# Mutating a minibinder against a protein adenylyltransferase

The target is a protein adenylyltransferase, or possibly one domain of it.

Target sequence: MKTLSEIHSILSTYKEELRKRYKVKDIGIFGSYVRGEEEEKSDLDILVDFEKDAEIGLLEFVNMENYLSDLLGIKVDLVEKPVLKPRIGRNILKEVIYL

The starting design is a helical minibinder of 87 residues: MSLEELIEELAEELIEEFKKQGPSESETEAAAELLKEGLREFVRMGKSSKEAIRKLYKQLVRALFRHLLLSGEYDEEEEEEEEEEEQ

The two are predicted to dock like this:
């Protein structure tokens, strides 16, 4: 099982590719891995925000989720930042560790 | 069953499941159209099979449902305000 530090390192290494390939503006880790509550089968929660001119469709979003899952060897649960409601989003934004 | 027939069947399945779980009829219909667009795009890429489409369906439905839940929780703040008003 990869640690938060290892995940952070891998994602940081690929940050430029994510920007070029998927127009990712910001990407961060939240959820159980950040809170130290992760278990062997925990999904990795990743928060993403795309560049203003990105036109990311449903298929491409899921392809990115799969790409990150394959890259990390962990099932990734990808969340787009503008989707977050104010109350739920405040809690996520308080804990998120940006790359 | 053709791949297009499978896509239509899966869209109907999404509609039935979403109606049980709280999205509005208009949200459910929009999600079904987005699902079909995604599955049809996948088929146009030329490497699809019925098993691959069913696997992708599960991923698309999860993404669509999560999107609606996260945007739907806007009412959670309104519920808190309603409780305060009742007091």
């Amino acid at each position: 099982m990869k640690t938060l530090s290892e995940i952070h390192s891998i994602l940081s290494t690929y940050k430029e590719e994510l920007r070029k390939r998927y127009k990712v503006k910001d990407i961060g880790i939240f959820g159980s891995y950040v809170r130290g509550e992760e278990e062997e089968k925990s999904d990795l929660d990743i928060l993403v925000d795309f560049e203003k001119d990105a036109e990311i469709g449903l298929l491409e979003f899921v392809n990115m989720e799969n790409y990150l899952s394959d890259l990390l060897g962990i099932k990734v649960d990808l969340v787009e930042k503008p989707v977050l409601k104010p109350r739920i989003g405040r809690n996520i934004l308080k804990e998120v560790i940006y790359l | 069953m053709s791949l297009e027939e499978l896509i239509e069947e899966l869209a109907e399945e999404l509609i039935e499941e979403f109606k049980k779980q709280g999205p509005s009829e208009s949200e459910t219909e929009a999600a079904a159209e987005l699902l079909k667009e995604g599955l049809r795009e996948f088929v146009r890429m030329g490497k699809s099979s019925k098993e691959a489409i069913r696997k992708l369906y599960k991923q698309l439905v999860r993404a669509l449902f999560r999107h609606l839940l996260l945007s739907g929780e806007y009412d959670e703040e309104e519920e808190e305000e309603e409780e305060e008003e009742e007091q």

The site on the target combines a helix bearing hydrophobic L58, L59, F61 and V62 and polar E65 and N66 with strand residues D45 and D77 to E80. Beyond them lies a stretch from V83 to I92 that includes R87. The binder meets this surface mainly through helix 3, with helices 2 and 4 at the edges.

Each round mutates the running best and is compared with it. All structures and binding changes here are computational predictions, not experimental observations.

## Round 1: E77->K

The E77->K variant is predicted to bind neither more strongly nor more weakly than the starting design. Binder E77, in helix 4, only grazes target R87, and lysine finds no lasting partner. There seems to be little here for a charge reversal to disturb, and the starting design stays.

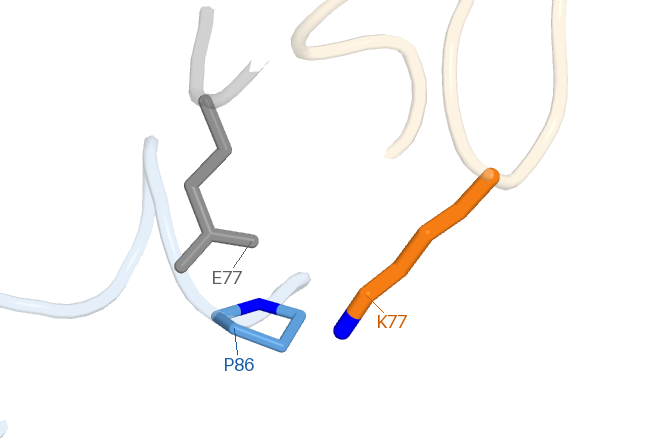
E77->K near target P86, with the old binder overlaid on the new pose (old side chain gray, new one orange, target residues blue). Each close-up shows one of several predicted models, with close polar atoms joined by dashes; only those that persist from model to model count as bonds in the text.

## Round 2: A63->K

Scoring of A63->K places its predicted binding above the running best. The alanine, in helix 3, hardly reaches target L58 and V62. Lysine packs against target F61 and V62, forms salt bridges with E65 and D77, and hydrogen bonds to the L78 backbone. Binder H67 also gains contact with target F61.

Lysine probably suits this spot because its hydrocarbon stem can cover hydrophobic surface while its charged tip reaches the acids. The mutation is carried forward.

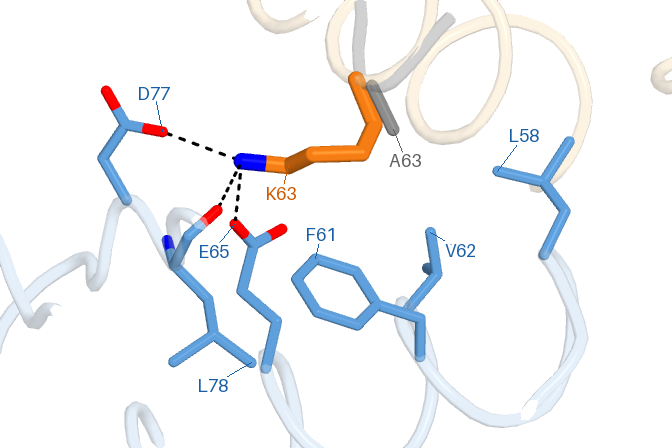
A63->K with target L58, F61, V62, E65, D77 and L78.

## Round 3: R66->E

Given R66->E, the variant is expected to equal the running best in binding. This helix 3 arginine forms salt bridges with target D45 and D77, whereas glutamate puts a negative charge beside D77. Binder H67 picks up packing against target E80, but the contacts do not really explain why the reversal is tolerated. R66 stays.

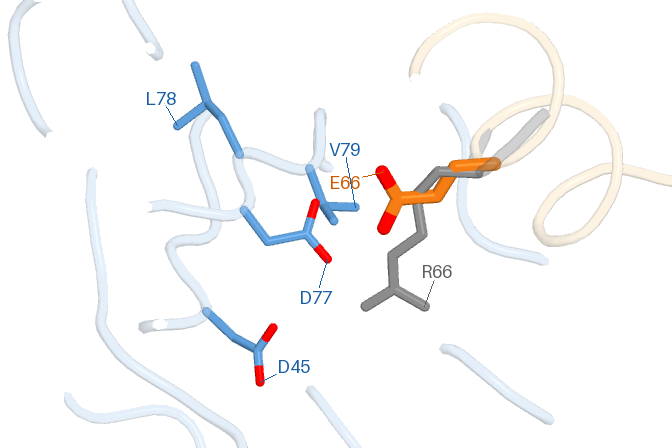
R66->E with target D45, D77, L78 and V79.

## Round 4: R62->K

Carrying R62->K, the binder is unchanged in predicted binding. Either side chain at this helix 3 position sits near the like charge of target K75, so the swap presumably leaves the electrostatics much as they were. Arginine is retained.

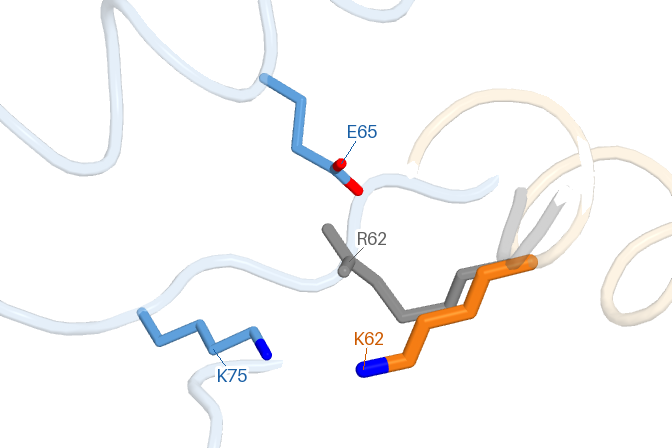
R62->K with target E65 and K75.

## Round 5: E41->Y and S71->Q

Once E41->Y and S71->Q are in the sequence, predicted affinity is far lower. In the running best, E41 in helix 2 rests against target L59, and S71 in helix 3 shares a backbone hydrogen bond with target V83. The variant cannot be placed reliably on the target. Larger side chains may crowd these spots, but neither mutation can be singled out, and both are dropped.

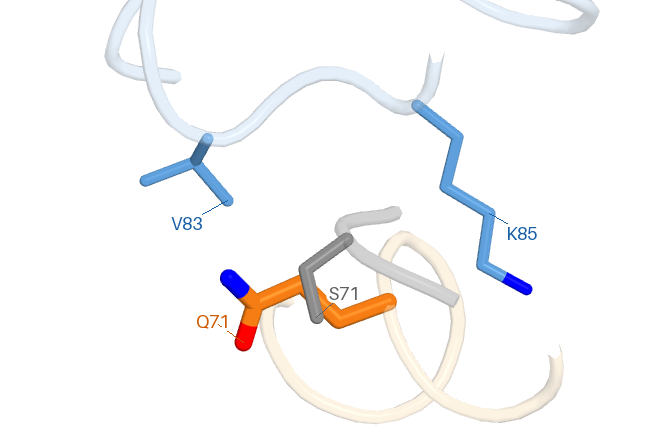
S71->Q with target V83 and K85.

## Round 6: L60->M

Built from the running best, the L60->M variant is predicted to be the stronger binder. The helix 3 leucine lies against target L58 and V62, while methionine lies against L58 and L59. Binder K63 shifts its packing from target V62 to E65, and binder H67 gains a hydrogen bond to the backbone of target E80.

The flexible, unbranched methionine may let the helix settle more snugly while keeping the contact hydrophobic. M60 joins K63 in the running best.

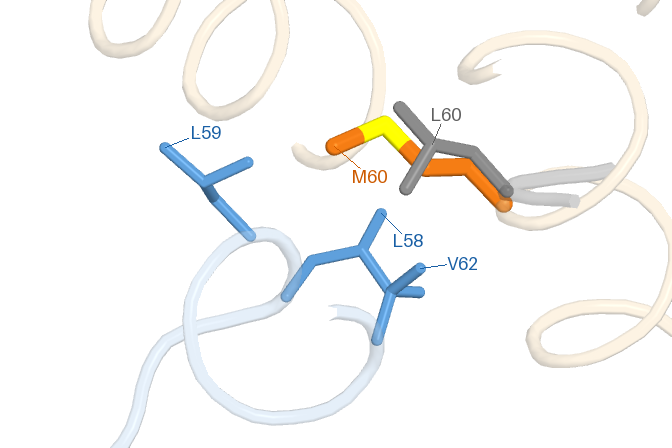
L60->M with target L58, L59 and V62.

## Round 7: F42->I

Scoring of F42->I puts its predicted binding below the running best. Both side chains pack against target L59 from helix 2, so the partner does not change. The broad aromatic ring may cover that leucine better, or better support the binder's own fold. F42 stays.

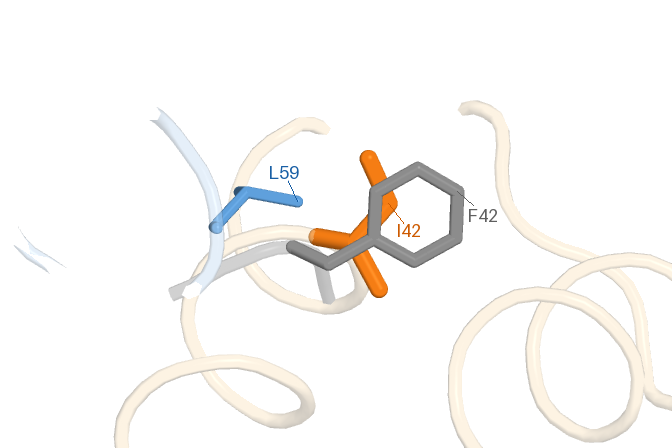
F42->I with target L59.

## Round 8: L64->K

Given L64->K, the variant is expected to fall far short of the running best. Binder L64, in helix 3, nestles against target L58, and with lysine there is no dependable model of the complex. A likely cause is the cost of burying a charge against a hydrophobic side chain with no acid to pair with it. The mutation is discarded.

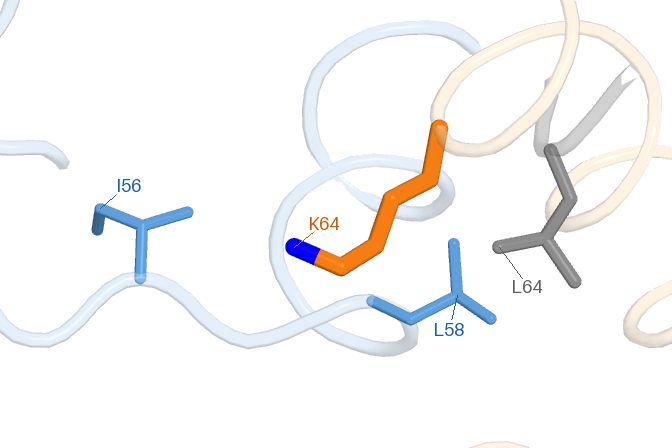
L64->K with target I56 and L58, the variant overlaid on the earlier design's pose.

## Round 9: K63->Y and E85->Y

Carrying K63->Y and E85->Y, the binder is greatly impaired in predicted binding. Tyrosine at 63 packs against target L58 and F61 but gives up the salt bridges to E65 and D77 and the hydrogen bond to L78. Binder H67 loses its contacts with target F61 and E80, and binder L70 leaves target L84, although binder R62 now pairs with target D77.

In helix 4, E85 only brushes target R90, and its replacement has no regular contact. Position 63 is thus the likelier cause, though it is not tested alone. Neither mutation is kept.

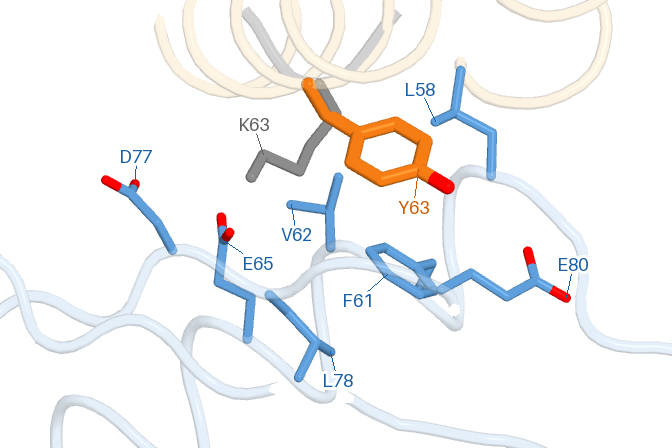
K63->Y with target L58, F61, V62, E65, D77, L78 and E80.

## Round 10: E78->I

With E78->I in the sequence, predicted affinity is about the same. The helix 4 glutamate leans on target I88, and isoleucine leans on R87 instead, while binder R62 loses a salt bridge to target D43. This looks like an even trade at the rim of the interface, and E78 remains.

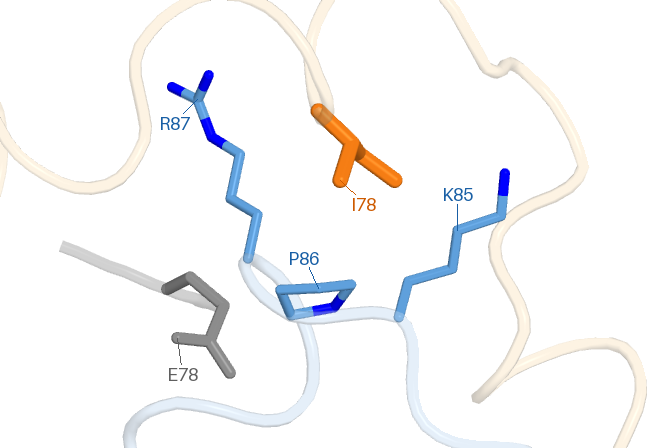
E78->I with target K85, P86 and R87, the old binder overlaid on the new pose.

## Round 11: E78->L and E82->I

The variant with E78->L and E82->I is modelled as neither stronger nor weaker in binding. Leucine at 78 gives up target I88 and just skims R87. Isoleucine at 82 loses the glutamate's packing and salt bridge with target R87. Exposed ion pairs often add little because water competes for both charges, which may apply here. The running best stands.

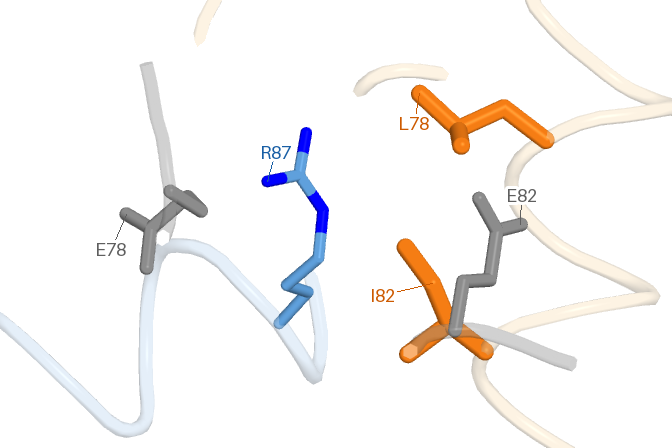
E78->L and E82->I with target R87, the old binder overlaid on the new pose.

## Round 12: L64->F and E85->R

Scoring of L64->F with E85->R places predicted binding below the running best. Phenylalanine still packs against target L58, while arginine loses the faint contact with target R90. Binder R62 gains a salt bridge to target E65, and binder H67 reaches target V79, yet these do not make up the difference. The ring may be too bulky, or the added positive charge unwelcome near the target's arginines. Both are set aside.

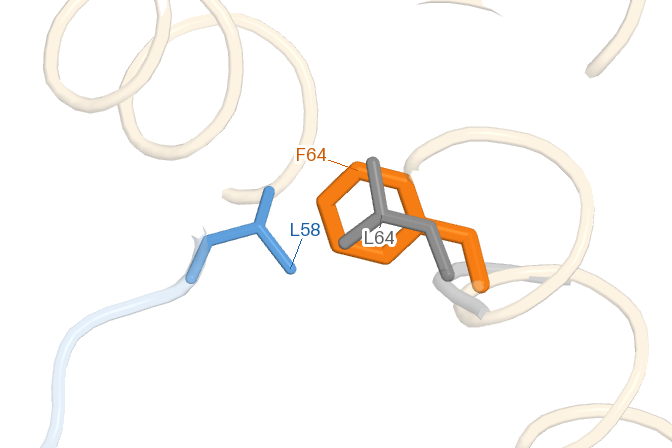
L64->F with target L58.

## Round 13: L34->Y and R62->K

Given L34->Y and R62->K, the variant is expected to fall short of the running best. In helix 2, L34 scarcely meets target L58, whereas tyrosine packs against it and hydrogen bonds to its backbone. Lysine at 62 lacks the arginine's salt bridge to target D43 and remains near K75.

R62->K was neutral in an earlier background, which casts some suspicion on the tyrosine despite its new contacts. Neither is carried forward.

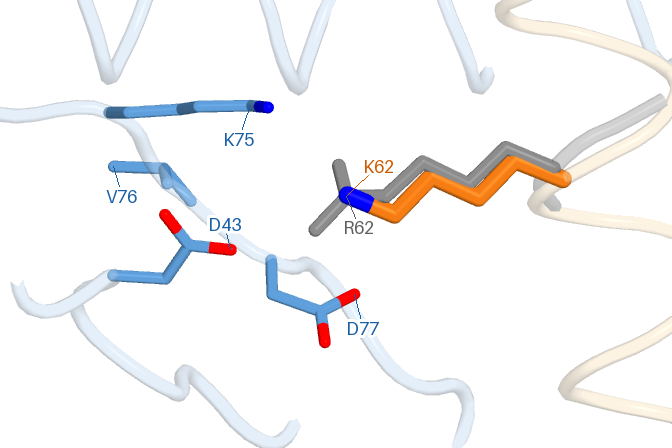
R62->K with target D43, K75, V76 and D77.

## Round 14: F42->M and H67->Q

Carrying F42->M and H67->Q, the binder is impaired in predicted binding. Methionine keeps the contact with target L59. Glutamine, in helix 3, still touches target V83 but loses the histidine's packing on F61 and its hydrogen bond to the E80 backbone. A ring that both packs and hydrogen bonds may be hard to replace, but round 7 suggests that losing F42 could also contribute. Both original residues stay.

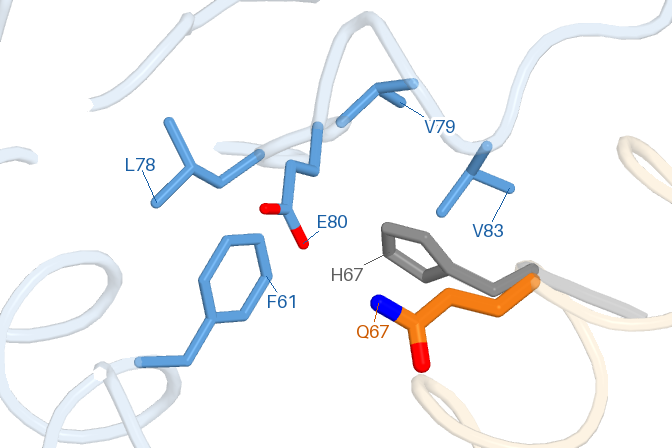
H67->Q with target F61, L78, V79, E80 and V83.

## Round 15: E27->A and E37->Q

Once E27->A and E37->Q are in the sequence, predicted affinity is higher. Neither helix 2 position has a lasting contact with the target, before or after. Elsewhere, binder H67 gains packing against target V79, and binder R62 loses its salt bridge to target D43.

Direct contacts at these positions cannot explain the gain. Removing negative charge from this very acidic binder may ease repulsion from the target's acids or within the binder itself. The mutations are carried forward as a pair.

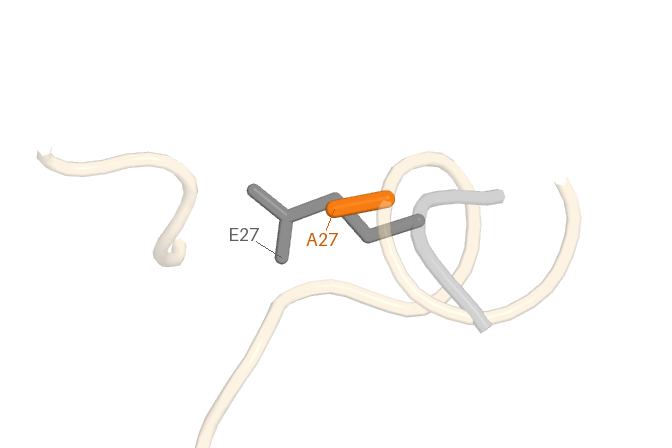
E27->A, with no target residue close enough to be drawn.

## Round 16: K63->R and E82->L

The variant with K63->R and E82->L is predicted to be much the weaker binder. Arginine keeps the salt bridges to target E65 and D77 and the hydrogen bond to L78, and adds packing against L58 and L78. However, binder H67 loses its contacts with target V79 and E80, and binder L70 its backbone hydrogen bond with target K85. Leucine at 82 gives up a backbone hydrogen bond to target R87, while binder R62 regains target D43.

A hydrophobic residue at 82 was tolerated in round 11, so the larger arginine head may be displacing helix 3, though the pair leaves this uncertain. Both are dropped.

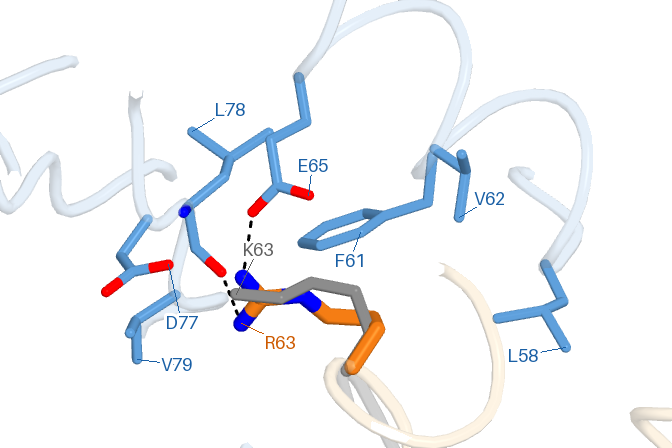
K63->R with target L58, F61, V62, E65, D77, L78 and V79.

## Round 17: E16->R and E29->Q

Scoring of E16->R with E29->Q leaves predicted binding level with the running best. These positions, in helices 1 and 2, stay clear of steady contact with the target, though binder R62 again pairs with target D43. Removing acidic residues apparently does not help everywhere, and neither mutation is kept.

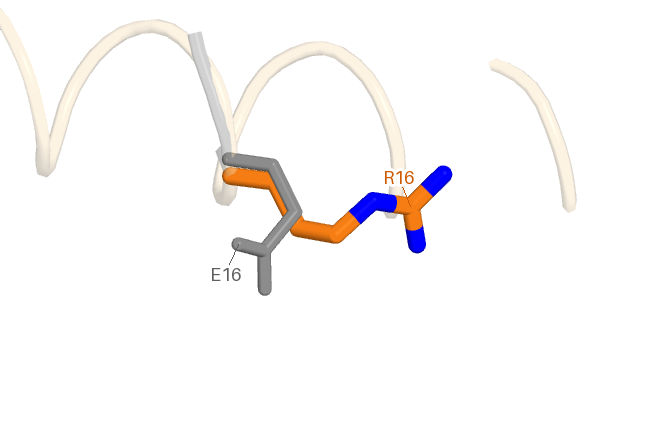
E16->R, with no target residue close enough to be drawn.

## What the target wants

The best design comes from round 15 and carries E27->A, E37->Q, L60->M and A63->K. Its interface is modelled with confidence, and it is predicted to bind far better than the starting design.

Final sequence: MSLEELIEELAEELIEEFKKQGPSESATEAAAELLKQGLREFVRMGKSSKEAIRKLYKQMVRKLFRHLLLSGEYDEEEEEEEEEEEQ

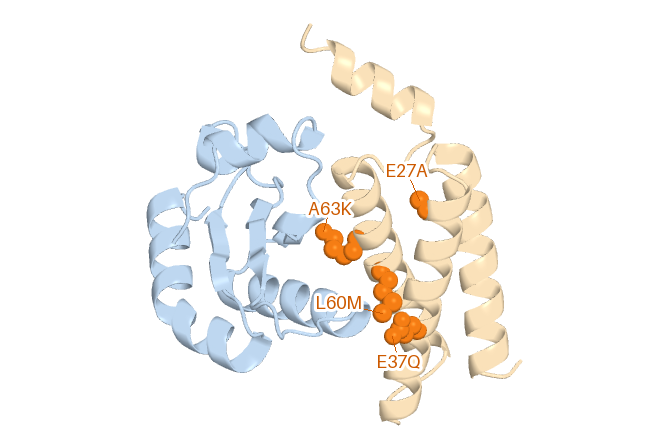
The final complex, with the target pale blue, the binder pale orange and the side chains that differ from the start as orange spheres.

The predictions favor an interface carried by binder helix 3. Target L58, L59 and V62 call for well-fitted hydrophobic cover, supplied by binder M60, L64 and L56, with F42 from helix 2. At binder position 63, lysine is favored, lying across target F61 to reach E65, D77 and the L78 backbone. Binder H67 packs against target F61, V79 and V83 and hydrogen bonds to the E80 backbone, while binder L70 continues the hydrophobic contact to target V79 and L84.

The salt bridges of binder R62, R66 and E82 appear less important, and making helix 4 more hydrophobic at 78 and 82 brings no predicted gain. Neutralizing binder positions 27 and 37 together is favored.

The predictions argue against lysine at binder position 64 and isoleucine at 42. With less certainty, since these come only in pairs, they also discourage larger side chains at 34, 41, 63, 64 and 71, and glutamine in place of H67.